A phenylalanine in a helix was the only aromatic residue at this site on the target, a MoaD/ThiS family protein from Eubacteriales. The site also included aliphatic side chains, a strand and several acidic residues. The binder was a nanobody of 125 residues. All structures and binding outcomes described here were predicted by computer, and none was measured.

Target: MALIRFLAPFNKITKVDSLQLDVKSIREMAGELVNIFGKEMDVILNKEGELSPGIVILVNRRNAHTLKGADTVLQEDSEVIIVPYIYGG

Starting nanobody: QVQLVESGGGSVQAGGSLRLSCAASGRTEDIKAPAWFRQAPGKERENVAVISLDGRMIYYAESVKGRFTISRDNAKNTVYLQMNSLKPEDTAVYYCAASTDVKGRPYNTDAYNYWGQGTQVTVSS

A model of the two together, with the target as the first chain:
Amino acid sequence: MALIRFLAPFNKITKVDSLQLDVKSIREMAGELVNIFGKEMDVILNKEGELSPGIVILVNRRNAHTLKGADTVLQEDSEVIIVPYIYGG
Amino acid sequence: QVQLVESGGGSVQAGGSLRLSCAASGRTEDIKAPAWFRQAPGKERENVAVISLDGRMIYYAESVKGRFTISRDNAKNTVYLQMNSLKPEDTAVYYCAASTDVKGRPYNTDAYNYWGQGTQVTVSS
Repeated sequence: MALIRFLAPFNKITKVDSLQLDVKSIREMAGELVNIFGKEMDVILNKEGELSPGIVILVNRRNAHTLKGADTVLQEDSEVIIVPYIYGG
Repeated sequence: QVQLVESGGGSVQAGGSLRLSCAASGRTEDIKAPAWFRQAPGKERENVAVISLDGRMIYYAESVKGRFTISRDNAKNTVYLQMNSLKPEDTAVYYCAASTDVKGRPYNTDAYNYWGQGTQVTVSS
């Protein structure tokens, strides 16, 4: 299962710092997070189904935007870190 | 219409292990995310672990990560909690819980509308 970690402010939405998911892509992960935590997590993908530019997702310490974006493949023991891109307060 | 029955509680020394079981019966097709909670004397009931019925999501409370393992038996509608490296702070009544509606956070008691009777776990120092 992939380990999904939430940094602030996402951990304020989920009220947990991490959970494990059996998902094969960032797109699948985004769908499951909405299923689990509701519409507040509907910020990971944009309206076109691509990675939101306001989100940094690290897959094994690499930015998913430099990989295949939402179609980035997750392995069984992948570590995914969800970090909001917040520029300015 | 869902009945949950816990078993496996008891008394152990610190560092010991216990395995809890939760058997579900009735309209188990309505269950979405079975979970374990616990309540120590004088404290609020808190989530310990959650597993989805398809096994694709697992969550652990920070206080039990690396020591407790939640699992399920595909054939028996049974959820287990393997508790290793037990500490006196783990002393509590442990409850099995189930939800028929995945509204809100799966670690909040409000998300669950079916509860077992609880099983006592006591860890001596």

Numbering runs sequentially along each chain, without an antibody scheme; below, residues up to 37 are the target's and those from 54 onward are the binder's. Each step altered the template, the best design so far. The starting nanobody had no reliable pose on the target.

The first step combined M57T and I58S in CDR2 with Y107M in CDR3, and predicted binding was reduced. Neither design docked convincingly, so no contacts could explain the difference.

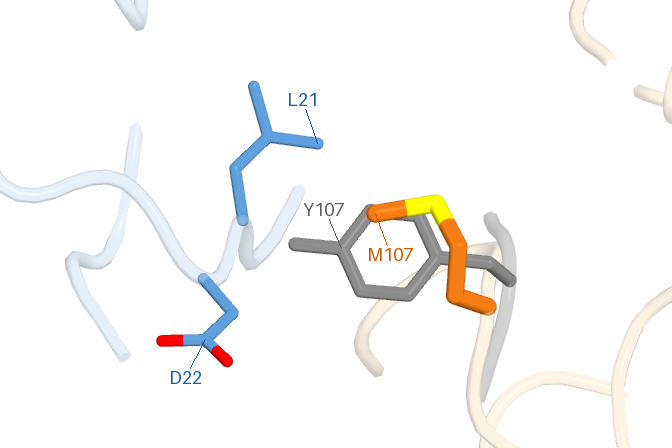
Y107M near target L21 and D22, with the old binder laid onto the new pose (old side chain gray, new orange, target blue). Throughout, dashed lines are the polar contacts of just the one model drawn; some don't hold up in repeat predictions, and the text doesn't count them.

M57Y with I58F also gave a poorer predicted binder. Two aromatic rings in CDR2 left the pose as uncertain as before.

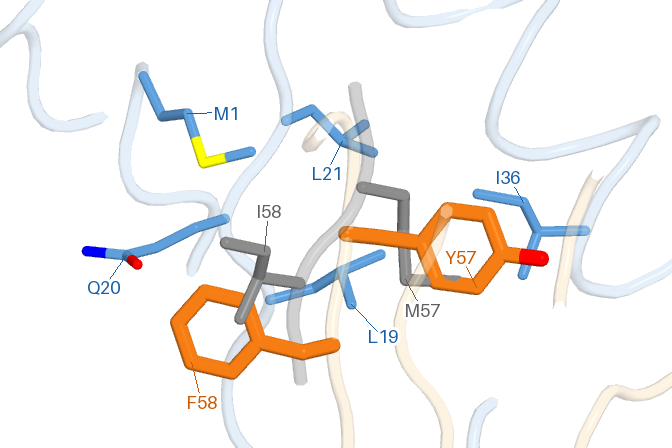
M57Y and I58F beside target M1, L19, Q20, L21 and I36.

With V102I and Y107F in CDR3, the nanobody was far more likely to bind, by the model. A defined pose emerged, with F107 against target V16 and F37 and I102 grazing I36. Removing a hydroxyl and adding a methyl group plausibly suited this nonpolar patch, though their effects were not separated. Both changes entered the template.

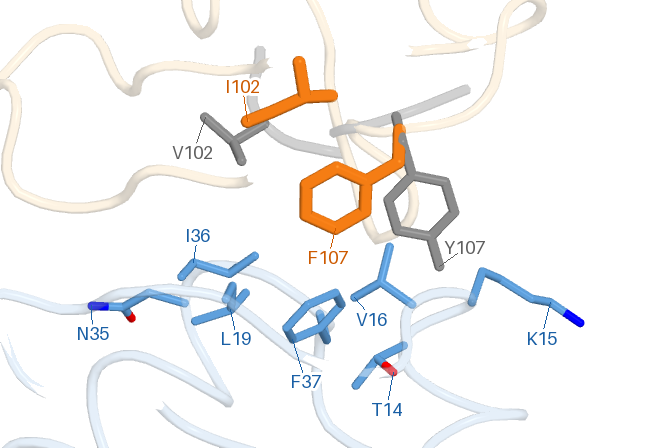
Y107F and V102I among target T14, K15, V16, L19, I36 and F37.

M57Y paired with G104W was far inferior by the score. M57 had nestled against target L19, L21 and I36, while G104 had brushed I13, I36 and F37. The variant lost its reliable pose, perhaps because one or both large rings could not fit.

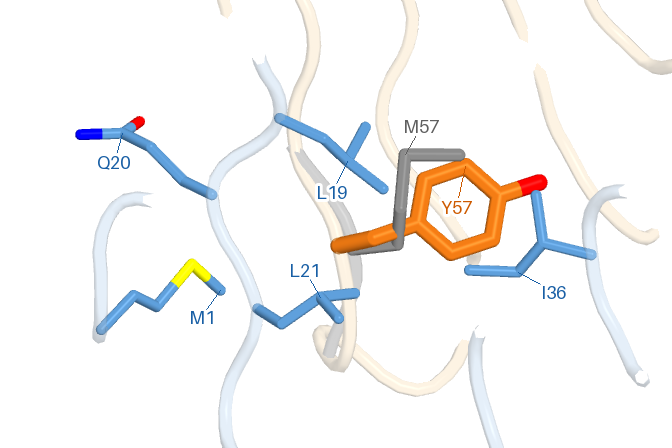
M57Y beside target M1, L19, Q20, L21 and I36.

Predicted binding was reduced by G104K with F107L. L107 kept the contacts with target V16 and F37, but K104 found no steady partner. A charged side chain may have been ill suited to the hydrophobic surface that glycine had skimmed.

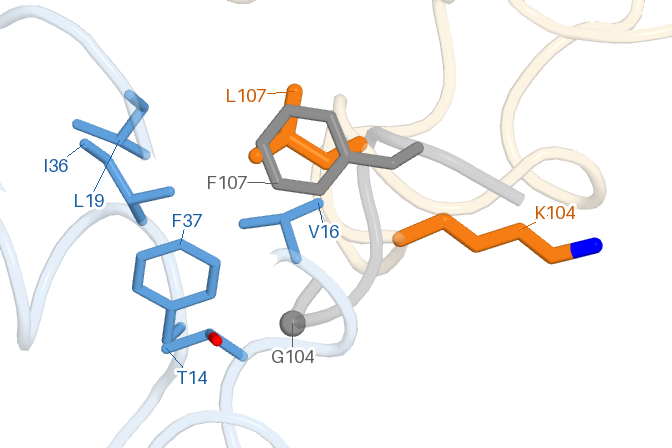
F107L and G104K near target T14, V16, L19, I36 and F37.

P106Y and F107Y made a much poorer predicted binder. Y106 rested on target I36 as proline had, and Y107 added packing on T14 and K15 and a hydrogen bond to the T14 backbone. These contacts did not explain the decline, although losing proline may have loosened the loop.

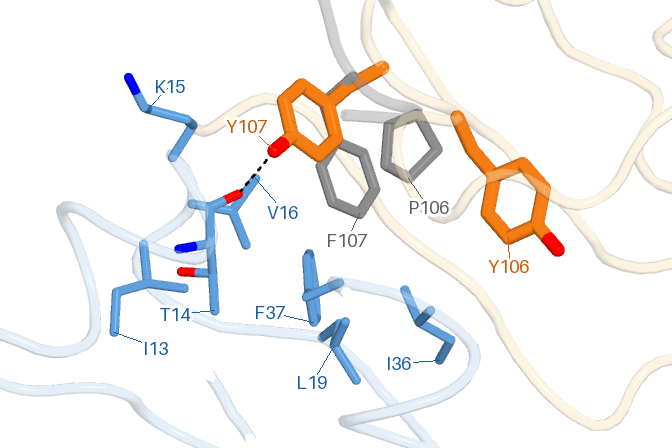
F107Y and P106Y with target I13, T14, K15, V16, I36 and F37.

The combination of G104P, F107T and N113K was superior by the score. P104 only grazed target I36, T107 traded the ring's packing for light contact with T14, K15 and V16, and position 113 still had no steady partner. Elsewhere, P106 left I36, I58 gained packing on Q20 and Y59 on L19, and R56 moved a salt bridge from E32 to D22. The benefit may have come from this resettling of the loops. All three changes were carried forward.

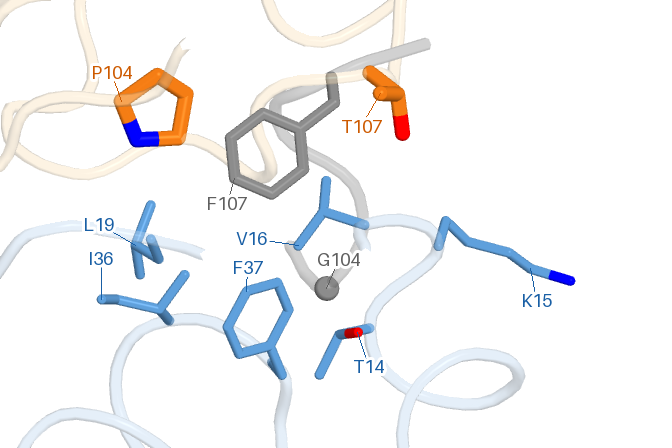
F107T and G104P near target T14, K15, V16, I36 and F37.

After I58T and R105K, predicted binding was greatly reduced, and no dependable pose remained. I58 had lain against target M1 and Q20, with a backbone hydrogen bond to the strand at Q20. R105 had packed on F37 and bonded to its backbone. Either substitution could have been responsible.

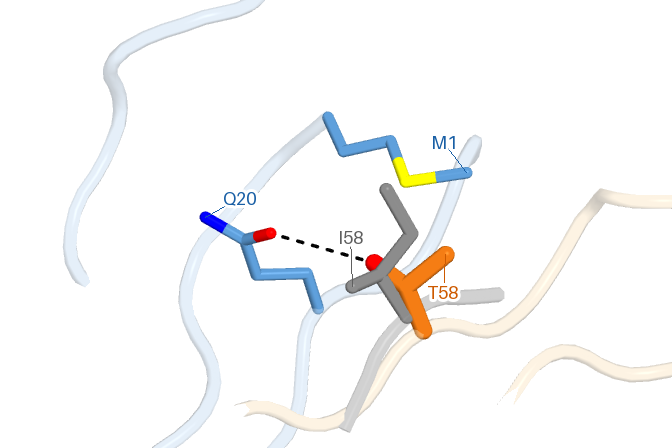
I58T beside target M1 and Q20.

I58L with P106L was less likely to bind, by the model. L58 kept the backbone bond and the M1 contact but stopped packing on target Q20, and L106 held F37 but not V16. The R56–D22 and K103–E32 salt bridges also disappeared, suggesting that shape mattered even among nonpolar residues.

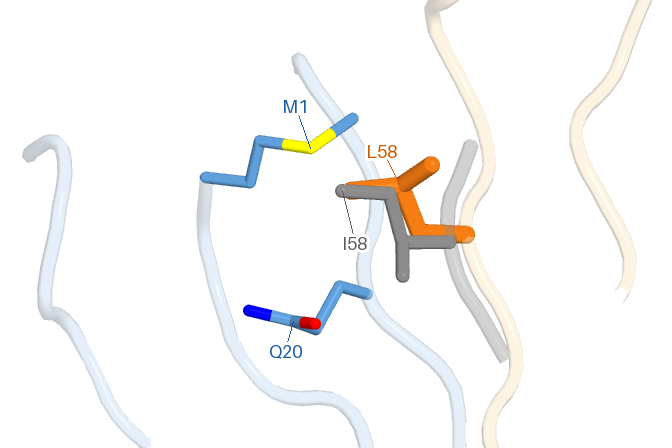
I58L against target M1 and Q20.

The next step, K103N with R105Q, was far inferior by the score. N103 still touched target I36 but, being neutral, could not keep the salt bridge to E32. Q105 stayed on F37 while its hydrogen bond moved to the T14 backbone. In CDR2, the R56–D22 bridge and the packing of I58 on Q20 were lost.

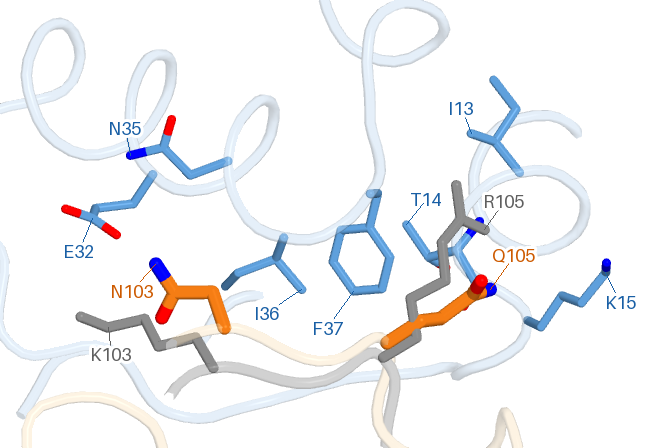
R105Q and K103N near target T14, K15, E32, I36 and F37.

G55P and I58G yielded a far poorer predicted binder, with no trustworthy pose. G55 had only brushed target M1, whereas I58 had paired with the strand. Proline may have distorted the CDR2 turn, or glycine may have left the pairing too flexible.

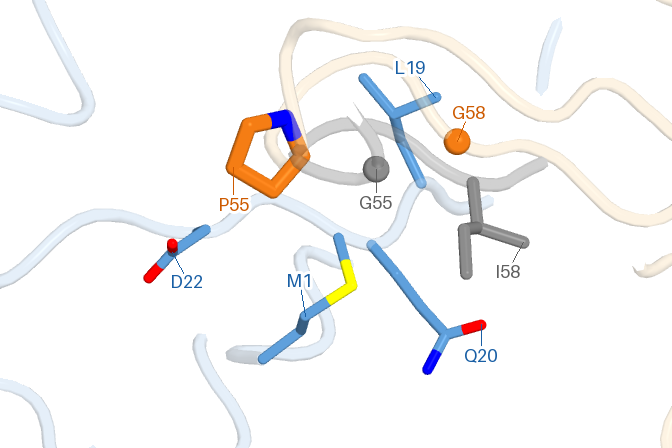
I58G and G55P near target M1, L19, Q20 and D22, with the variant laid onto the earlier pose.

Predicted binding was sharply reduced by R56N, K103Y and R105V, and again the pose became uncertain. R56 had bonded to the target D22 backbone and formed salt bridges with D22 and E28, K103 had paired with E32, and R105 had held F37. Removing three positive charges probably matched this acidic site badly.

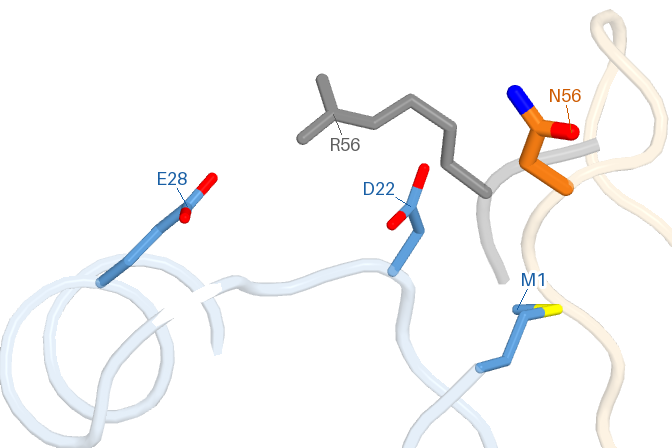
R56N near target M1, D22 and E28, with the variant laid onto the earlier pose.

R56K, I58Q and R105L together were inferior by the score. The backbone pairing with target D22 and Q20 survived, and L105 packed on V16 and F37. Yet K56 formed neither of arginine's salt bridges, Q58 no longer packed on Q20, and the K103–E32 bridge was gone. Charge alone apparently did not replace arginine's longer, forked side chain.

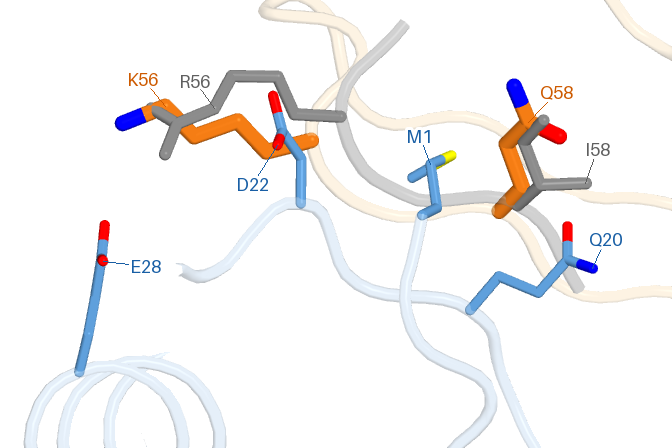
R56K and I58Q with target M1, Q20, D22 and E28.

A design carrying G55N, R56N and P106L was much less likely to bind, by the model. L106 preserved the contacts with target V16 and F37, and N55 grazed D22. N56 made only glancing contacts, without arginine's hydrogen bonds or salt bridges, a likely cause of the decline. The K103–E32 bridge was lost too.

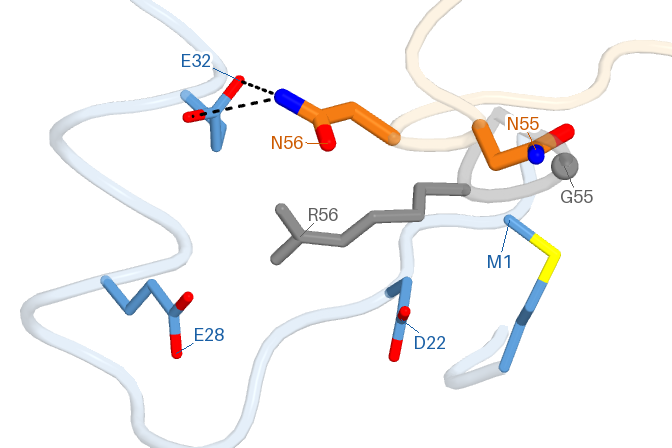
R56N and G55N near target M1, D22, E28 and E32.

G55F with K103N was far inferior by the score. F55 touched target M1 as lightly as glycine had, while N103 kept I36 but lost E32. As in the earlier step containing K103N, the R56–D22 bridge and I58 packing on Q20 vanished, which cast suspicion on that shared change without isolating it.

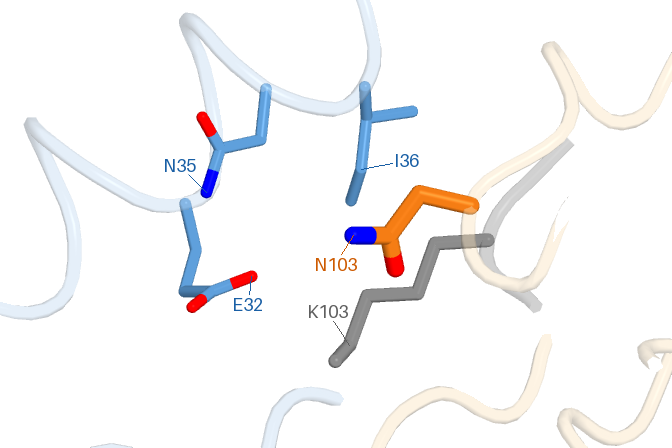
K103N beside target E32, N35 and I36.

With P104N and R105G, predicted binding was improved. N104 brushed target K15 instead of I36, and G105 gave up arginine's hold on F37 for light contact with T14 and K15. I102 now packed on I36, and R56 returned from a salt bridge with D22 to one with E32, although I58 lost its packing on Q20 and D54 approached the like-charged E32. A more flexible CDR3 may have allowed a better overall fit. Both changes were kept.

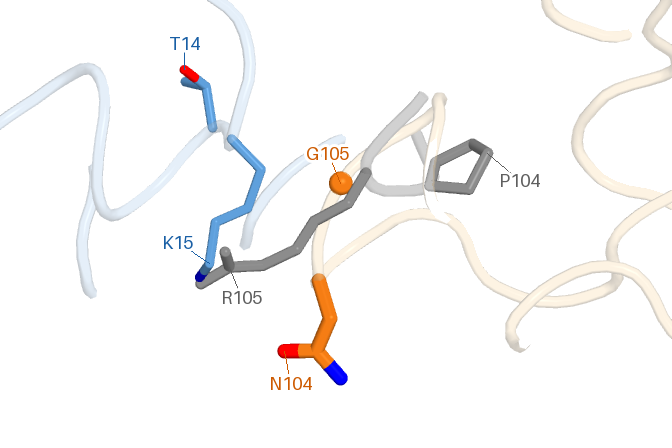
R105G and P104N near target T14 and K15, with the old binder laid onto the new pose.

This design was the best overall, far superior to the start by the score and with a confidently modelled interface. It carried V102I, G104N, R105G, Y107T and N113K.

Final nanobody: QVQLVESGGGSVQAGGSLRLSCAASGRTEDIKAPAWFRQAPGKERENVAVISLDGRMIYYAESVKGRFTISRDNAKNTVYLQMNSLKPEDTAVYYCAASTDIKNGPTNTDAYKYWGQGTQVTVSS

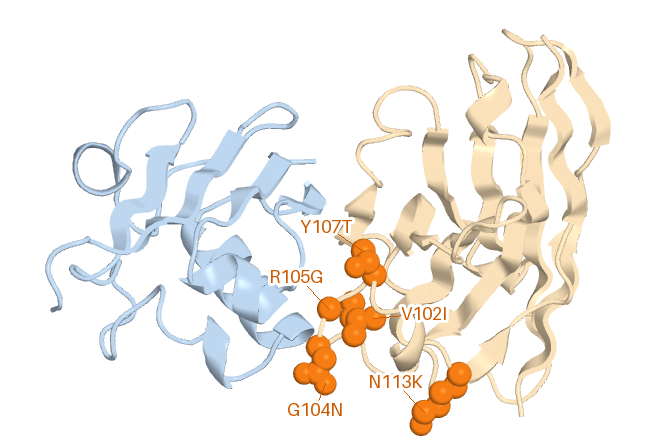
The final complex, target pale blue and binder pale orange, with side chains that differ from the start as orange spheres.

For this target, the predictions favor a CDR2 whose backbone pairs with Q20 and D22 through positions 58 and 56. They favor arginine at 56 to reach E28 and E32, flexible nonpolar methionine at 57 against L19, L21 and I36, and isoleucine at 58 against M1. Y59 on V16 and a hydrogen bond from framework K65 to S18 extend the interface. In CDR3, they favor covering the hydrophobic patch with I102 on I36, K103 on F37 and P106 on V16 and F37, alongside compact residues at 104, 105 and 107.

The predictions weigh against aromatic rings at 55, 57, 104 and 106, against neutral residues at 56 and 103, and against replacing I58. Because every step combined changes, each of these preferences remains an inference.